# Fitting a minibinder to a sponge cystatin-like protein

The starting design was an 88-residue minibinder that rested its second and third helices against cystatin-A-like isoform X1 from Dysidea avara. All structures and outcomes here were computed, and none was measured in an experiment.

Target sequence, possibly one domain of the protein: MTRRKCDPVDPDDPTRFQRCTPPKQATSEIQSIADRVKVDAEKRLGKRFAMYKAIDYETQTVDGLNFKVKVQVSPQTPSYIELVVLRDLMGKYKLIKVESVNS

Starting binder: SFAERMEREFERILRLARSMSAAERRRVARLLKDQYRFNARMGQTEEEILRNLEKILRKFGPSLSDGDVRALMRELRPAVRRFRRAQQ

Co-folded model of the target and the binder:
């Protein structure tokens, strides 16, 4: 198993939480989290996804936990979206951000 | 259940802060237990867990002084450590 190098330190925000581990492979629990925000993600992007498979994820501790989840949304053209999903301190889920990405 | 025992242990610890009502303690204990269980399941570190528990105290225990929170955190750390070992 090959480990990645740390992401570069952000010199403009020295208080930024930095993680030096690679993205983890998505689990069934991560798929569940992504599923909770699927309808919202489709609305924001103006699309209906042909598939919706979580590939990998990262976490960031905030007031709760942010999940950055890469989701494959098409088998025919390599097509991914990236979700940022917050689980807040009351255990509620909110889609913070979604964008299309390549890779 | 183990979840119920965790909630009761958190409630016991919260009694150290005399400013909280019994209802506040029960609510905050439940939030602490739910947050601990989720963070532990997601593989968060002890420090990441404790940071979120502290944020729960500050957000949902408005009667707590900074000194109260520090005293509670001193007791929460060994409790979290015990819970993590019990789940391994």
């Amino acid at each position: 198993m090959t480990r990645r190098k740390c992401d570069p330190v952000d010199p403009d925000d020295p208080t930024r939480f930095q993680r030096c581990t690679p993205p983890k492979q998505a689990t069934s629990e991560i798929q569940s989290i992504a599923d909770r925000v699927k309808v919202d993600a489709e609305k924001r992007l103006g699309k209906r996804f042909a598939m919706y498979k979580a590939i990998d994820y990262e976490t960031q501790t905030v007031d709760g936990l942010n999940f950055k989840v890469k989701v494959q949304v098409s088998p025919q053209t390599p097509s991914y979206i990236e979700l940022v999903v917050l689980r807040d301190l009351m255990g509620k889920y909110k889609l913070i951000k979604v964008e299309s990405v390549n890779s | 259940s183990f979840a119920e025992r965790m909630e009761r242990e958190f409630e016991r610890i919260l009694r150290l802060a005399r400013s909280m009502s019994a209802a506040e303690r029960r609510r905050v204990a439940r939030l602490l237990k739910d947050q601990y269980r989720f963070n532990a399941r997601m593989g968060q570190t002890e420090e990441e867990i404790l940071r979120n528990l502290e944020k729960i105290l500050r957000k949902f225990g408005p009667s707590l002084s900074d000194g109260d929170v520090r005293a509670l955190m001193r007791e929460l750390r060994p409790a979290v450590r015990r819970f993590r070992r019990a789940q391994q």

On helix 2, the binder's F38 and M42 lay against the target's strand residues L65 and F67, while R41 paired with E29 on a target helix. The binder's loop residue Q44 hydrogen-bonded to the target's T61. Helix 3 reached the target's loops, with E48 at R19, N52 at G64, K55 at D63, I56 at L89 and F60 at M90.

## Helix 2 and the target's strands

The first candidate, F38R, replaced a binder ring that touched the target's L65, F67 and R87. It was predicted to destabilize the complex severely, and no reliable pose emerged. Arginine probably brought a positive charge too near R87 and the nonpolar side chains beside it.

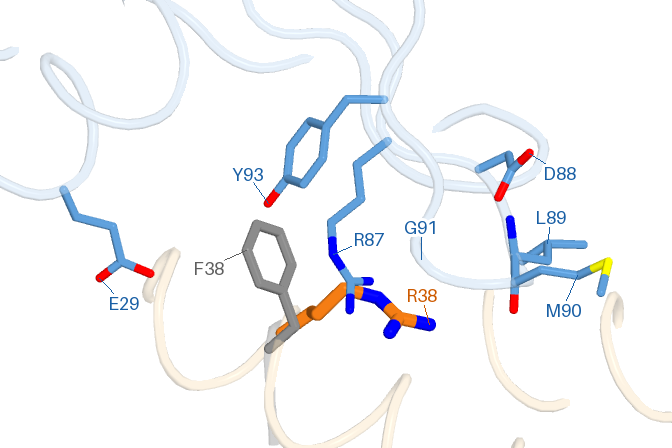
F38R overlaid on the earlier pose, with the old side chain gray, the new one orange and target residues, including R87 and L89, blue. The close-ups each come from a single predicted structure, whose polar contacts are dashed; some don't hold up in repeat predictions, and the text doesn't count them.

M42F changed the methionine that lay on the target's L65 and F67. Computed binding went up, making this the best design so far. Phenylalanine kept those contacts and extended to E29, I30 and Y57, suggesting that a flat ring filled the largely hydrophobic patch between the target's helix and strands more completely.

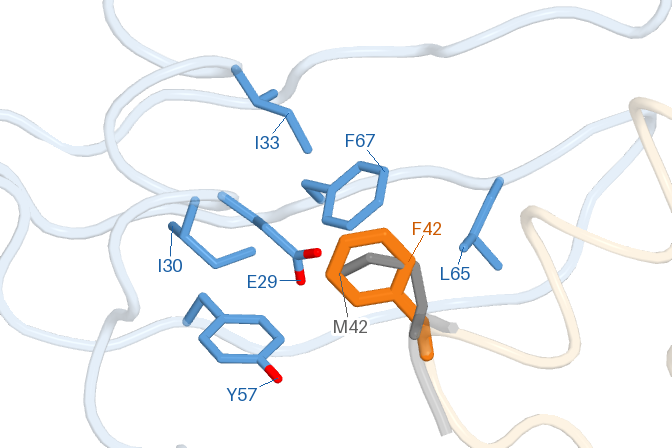
M42F among the target's E29, I30, Y57, L65 and F67.

F42K exchanged that ring, which spanned the target from I30 to F67, for lysine. The replacement was expected to hurt badly, leaving no dependable placement for the binder. Burying a charge among nonpolar side chains was the likely cost.

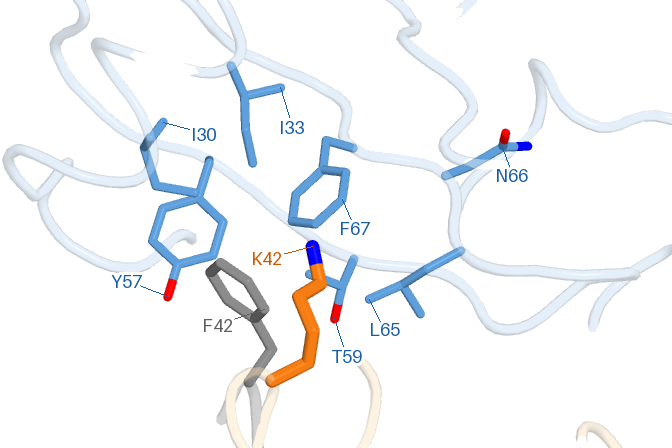
F42K overlaid on the earlier pose, near the target's I30, Y57, L65 and F67.

## The flanks of helix 2

Q35E/R41E altered a glutamine resting on the target's L89 and the arginine paired with its E29. The combination was computed to be unfavorable. E35 formed a salt bridge with the target's R87, but E41 faced the like charge of E29, and the binder's N52 stopped packing against G64.

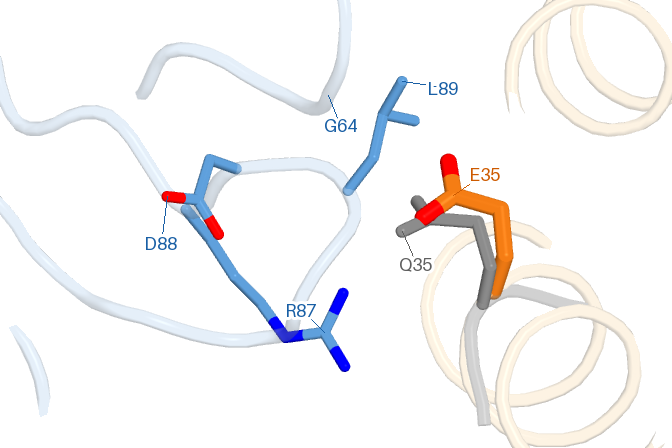
Q35E near the target's R87, D88 and L89.

R41E was then tried alone, again replacing the partner of E29. It too was predicted to diminish binding, with the same facing acids and the same loosening at N52. Trading attraction for repulsion could therefore explain the preceding result without any harm from Q35E.

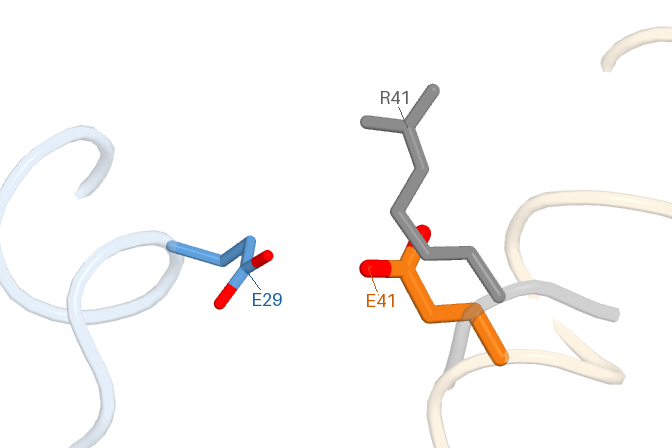
R41E beside the target's E29.

F42W enlarged the ring that touched the target's E29, I30, Y57, L65 and F67. Computed binding went down. Tryptophan reached the same residues, but the binder's Q44 lost a hydrogen bond to T59, and N52 no longer packed against G64. The extra bulk may have shifted the binder without engaging anything new.

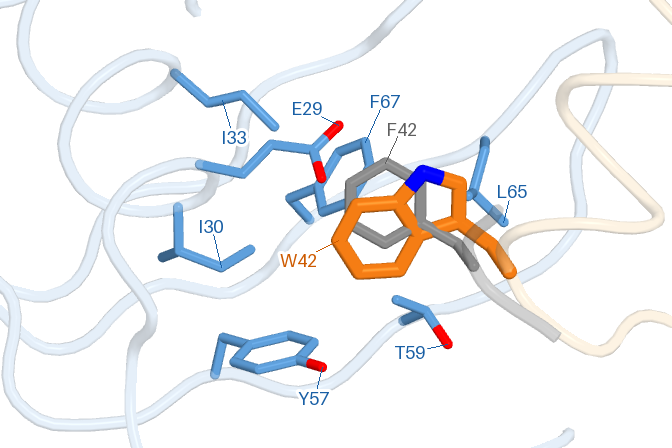
F42W among the target's I30, Y57, T59, L65 and F67.

## Around the target's T61 and G64

On helix 3, N52Q lengthened an asparagine that hydrogen-bonded to the target's G64 backbone and touched G64 and L89. This was expected to hurt. Glutamine added a contact with T61 and a bond to the V62 backbone, while the binder's Q44 came off L65. The contacts did not clearly explain the result, a reminder that added hydrogen bonds need not improve a design.

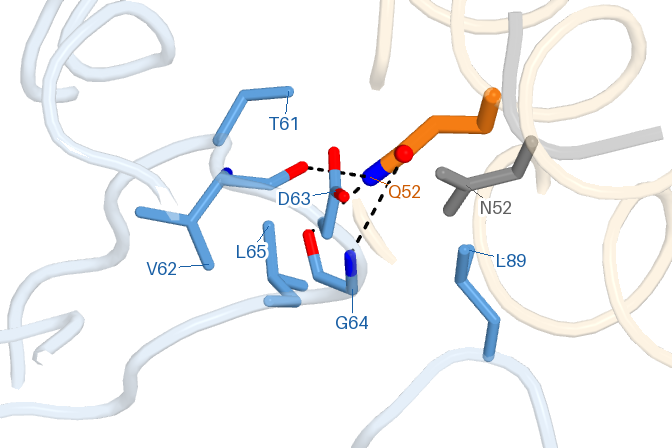
Binder replacement N52Q beside the target's T61, V62, G64 and L89.

F38V/Q44A shortened the ring lying on the target's L65, F67 and R87, along with the glutamine that bonded to T59 and T61 and touched L65. The pair was predicted to stabilize the complex and became the best design so far. V38 kept only the R87 contact, A44 just grazed T61, and N52 lost its packing against G64. Smaller side chains may have let helix 2 settle more comfortably, though neither replacement could be credited individually.

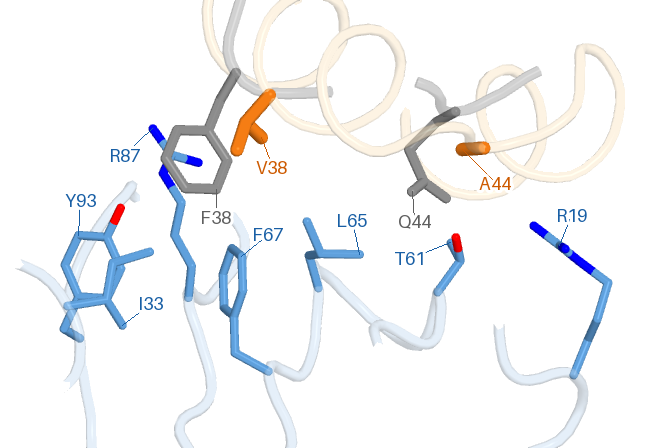
F38V/Q44A with the target's T61, L65, F67 and R87.

## Along the length of helix 2

Q35S/F42N replaced the glutamine on the target's L89 and the ring in its hydrophobic patch, where the binder's backbone now also bonded to T59. Computed binding fell sharply. S35 only brushed R87, and N42 retained just T59 and L65. Uncovering the patch was a plausible cause, although the serine may have contributed.

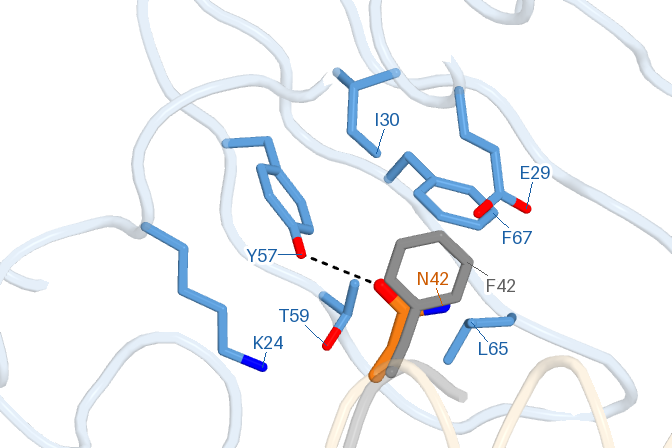
F42N near the target's I30, Y57, T59, L65 and F67.

R41I replaced the arginine that lay against the target's E29 and formed a salt bridge with it. The change was computed to be strongly unfavorable. Isoleucine hardly reached E29, presumably lacking both the length and the charge to pair with it. Why it fared even worse than glutamate had against an earlier design was unclear.

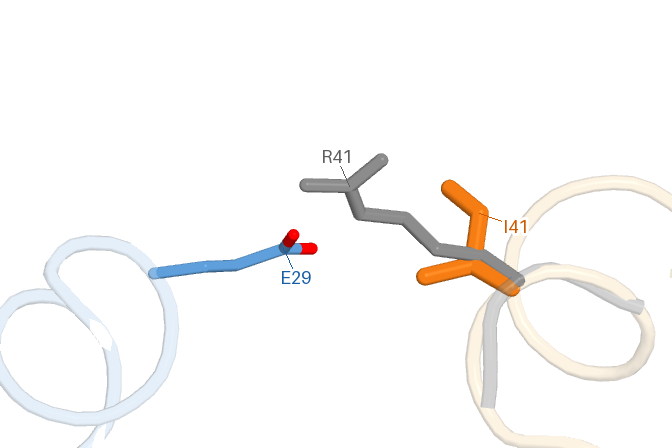
R41I beside the target's E29.

V38I/A44F enlarged the valine on the target's R87 and the alanine at the edge of T61. Together they were predicted to diminish binding greatly. I38 still met R87, F44 covered T59, T61 and L65, and the binder's K55 gained a bond to the V62 backbone. However, F42 lost L65, E48 lost T61, and N52 lost the bond it had by then formed to the V62 backbone. The added bulk seemed to displace existing contacts, though the blame could not be assigned to either residue.

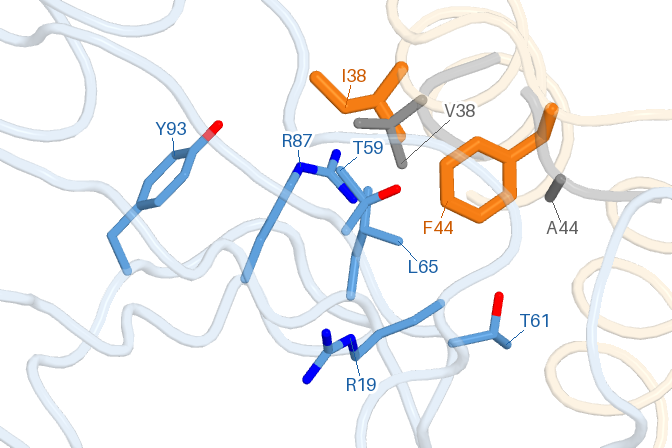
V38I/A44F with the target's T59, T61, L65 and R87.

## Helix 3 and the target's loops

E48T/N52S shortened the glutamate touching the target's T61 and the asparagine that bonded to the V62 and G64 backbone and touched L89. Computed binding dropped. T48 stayed on T61, but S52 made only a glancing contact there. Elsewhere, the binder's V38 reached L65 and N39 bonded to T61. Serine was probably too short to hold the loop backbone, though its effect was not separated from the threonine's.

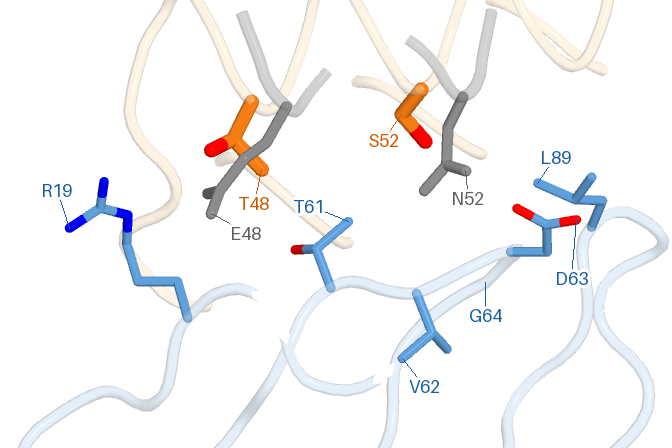
E48T/N52S near the target's T61, V62, G64 and L89.

## The target's helix and neighboring nonpolar surface

R41K offered the target's E29 lysine in place of its arginine partner. Predicted binding was essentially unchanged, and arginine stayed. Lysine preserved the salt bridge, suggesting that a positive charge on a long side chain was what mattered.

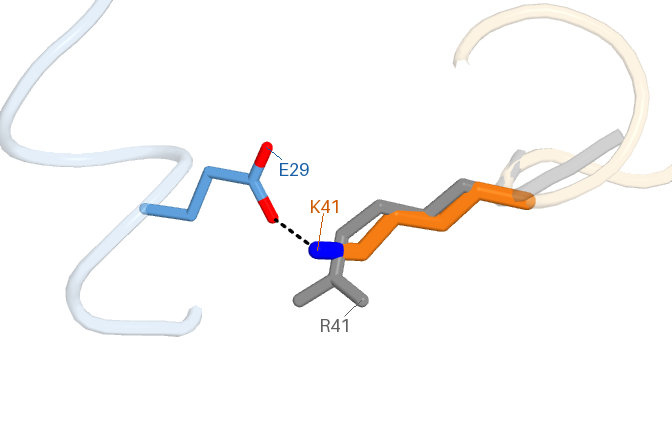
R41K beside the target's E29.

F42L put leucine in place of the ring touching the target's E29, I30, Y57, T59, L65 and F67. It was expected to hurt severely, and the binder found no convincing pose. Hydrophobicity alone was apparently insufficient, perhaps because branched leucine had neither phenylalanine's flat face nor methionine's flexible reach.

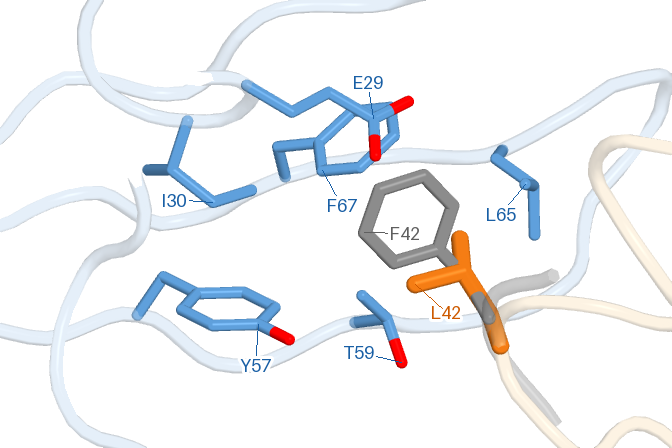
F42L among the target's I30, Y57, L65 and F67.

Q35Y/I56V changed two binder residues that both rested on the target's L89. The pair was predicted to destabilize the complex heavily. With no trustworthy pose to inspect, the cause remained open: tyrosine may have crowded the site, or valine may have fallen short of L89.

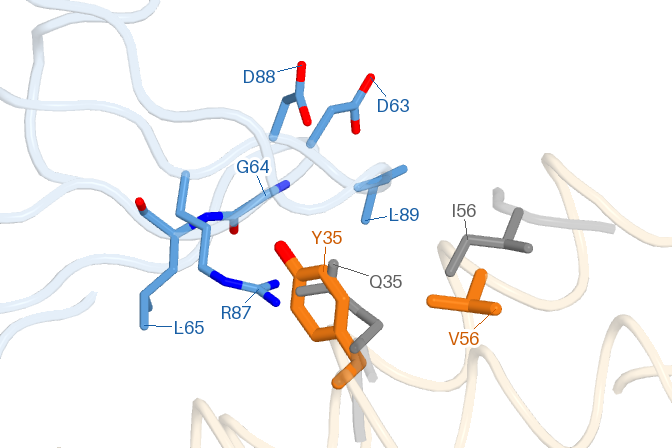
Q35Y/I56V around the target's R87, D88 and L89.

N39L replaced a helix 2 asparagine that only skimmed the target's T61, G64 and L65. It was predicted to boost binding and was carried into the best design so far. Leucine settled against L65, probably turning an underused polar position into a useful hydrophobic contact.

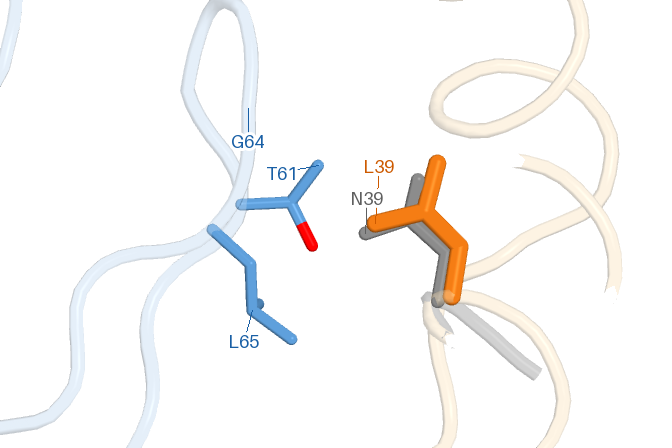
N39L near the target's T61, G64 and L65.

R41K was tried again with L39 present, once more changing the arginine paired with the target's E29. Computed binding held about steady, so R41 was retained. Lysine again made the salt bridge, consistent with either basic residue serving here.

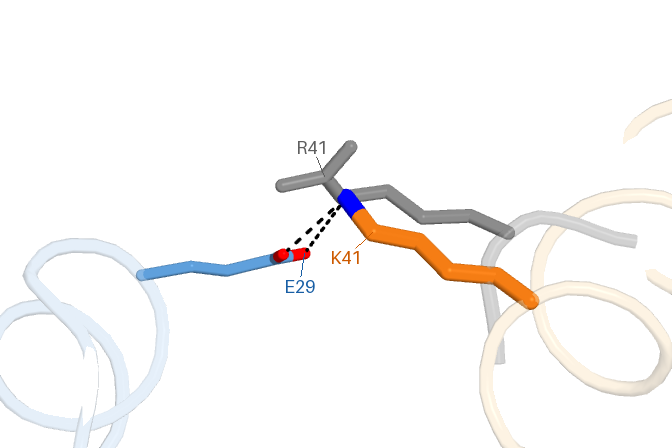
R41K and the target's E29 in the design carrying L39.

## What this target wants from a binder

The best design overall carried F38V/N39L/M42F/Q44A. Its predicted binding was far better than the starting design's, and its interface was modelled with confidence.

Final binder: SFAERMEREFERILRLARSMSAAERRRVARLLKDQYRVLARFGATEEEILRNLEKILRKFGPSLSDGDVRALMRELRPAVRRFRRAQQ

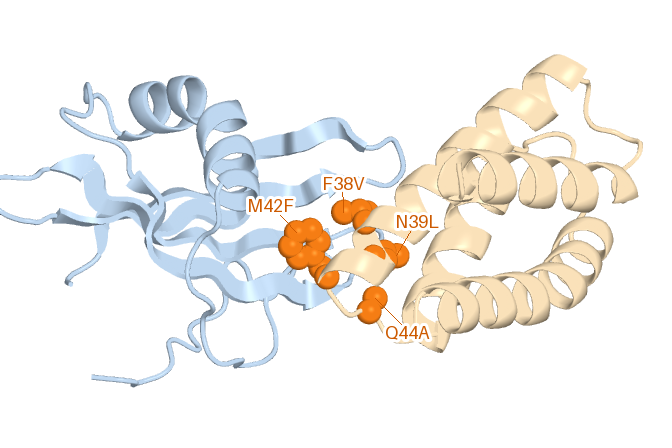
The final complex, with the target pale blue, the binder pale orange and the side chains that differ from the start as orange spheres.

The predictions favored a closely fitted hydrophobic center. Phenylalanine at binder position 42 covered the target's I30, Y57, L65 and F67, with leucine at 39 adding to the contact on L65. Tryptophan, leucine, lysine and the original methionine all fared worse at 42. Small residues at 38 and 44, valine and alanine, were favored as a pair, while arginine at 38 and joint enlargement of the two were strongly disfavored.

Around that center, the predictions favored arginine or lysine at 41 to meet the target's E29, rather than an acidic or short nonpolar residue. Asparagine at 52 suited the V62 and G64 backbone better than glutamine did. The binder's Q35 hydrogen-bonded to R87, E48 touched T61, K55 paired with D63, and I56 and F60 covered L89 and M90. None of those was tested alone, so they are reasonable contacts to preserve, although their individual worth remains unknown.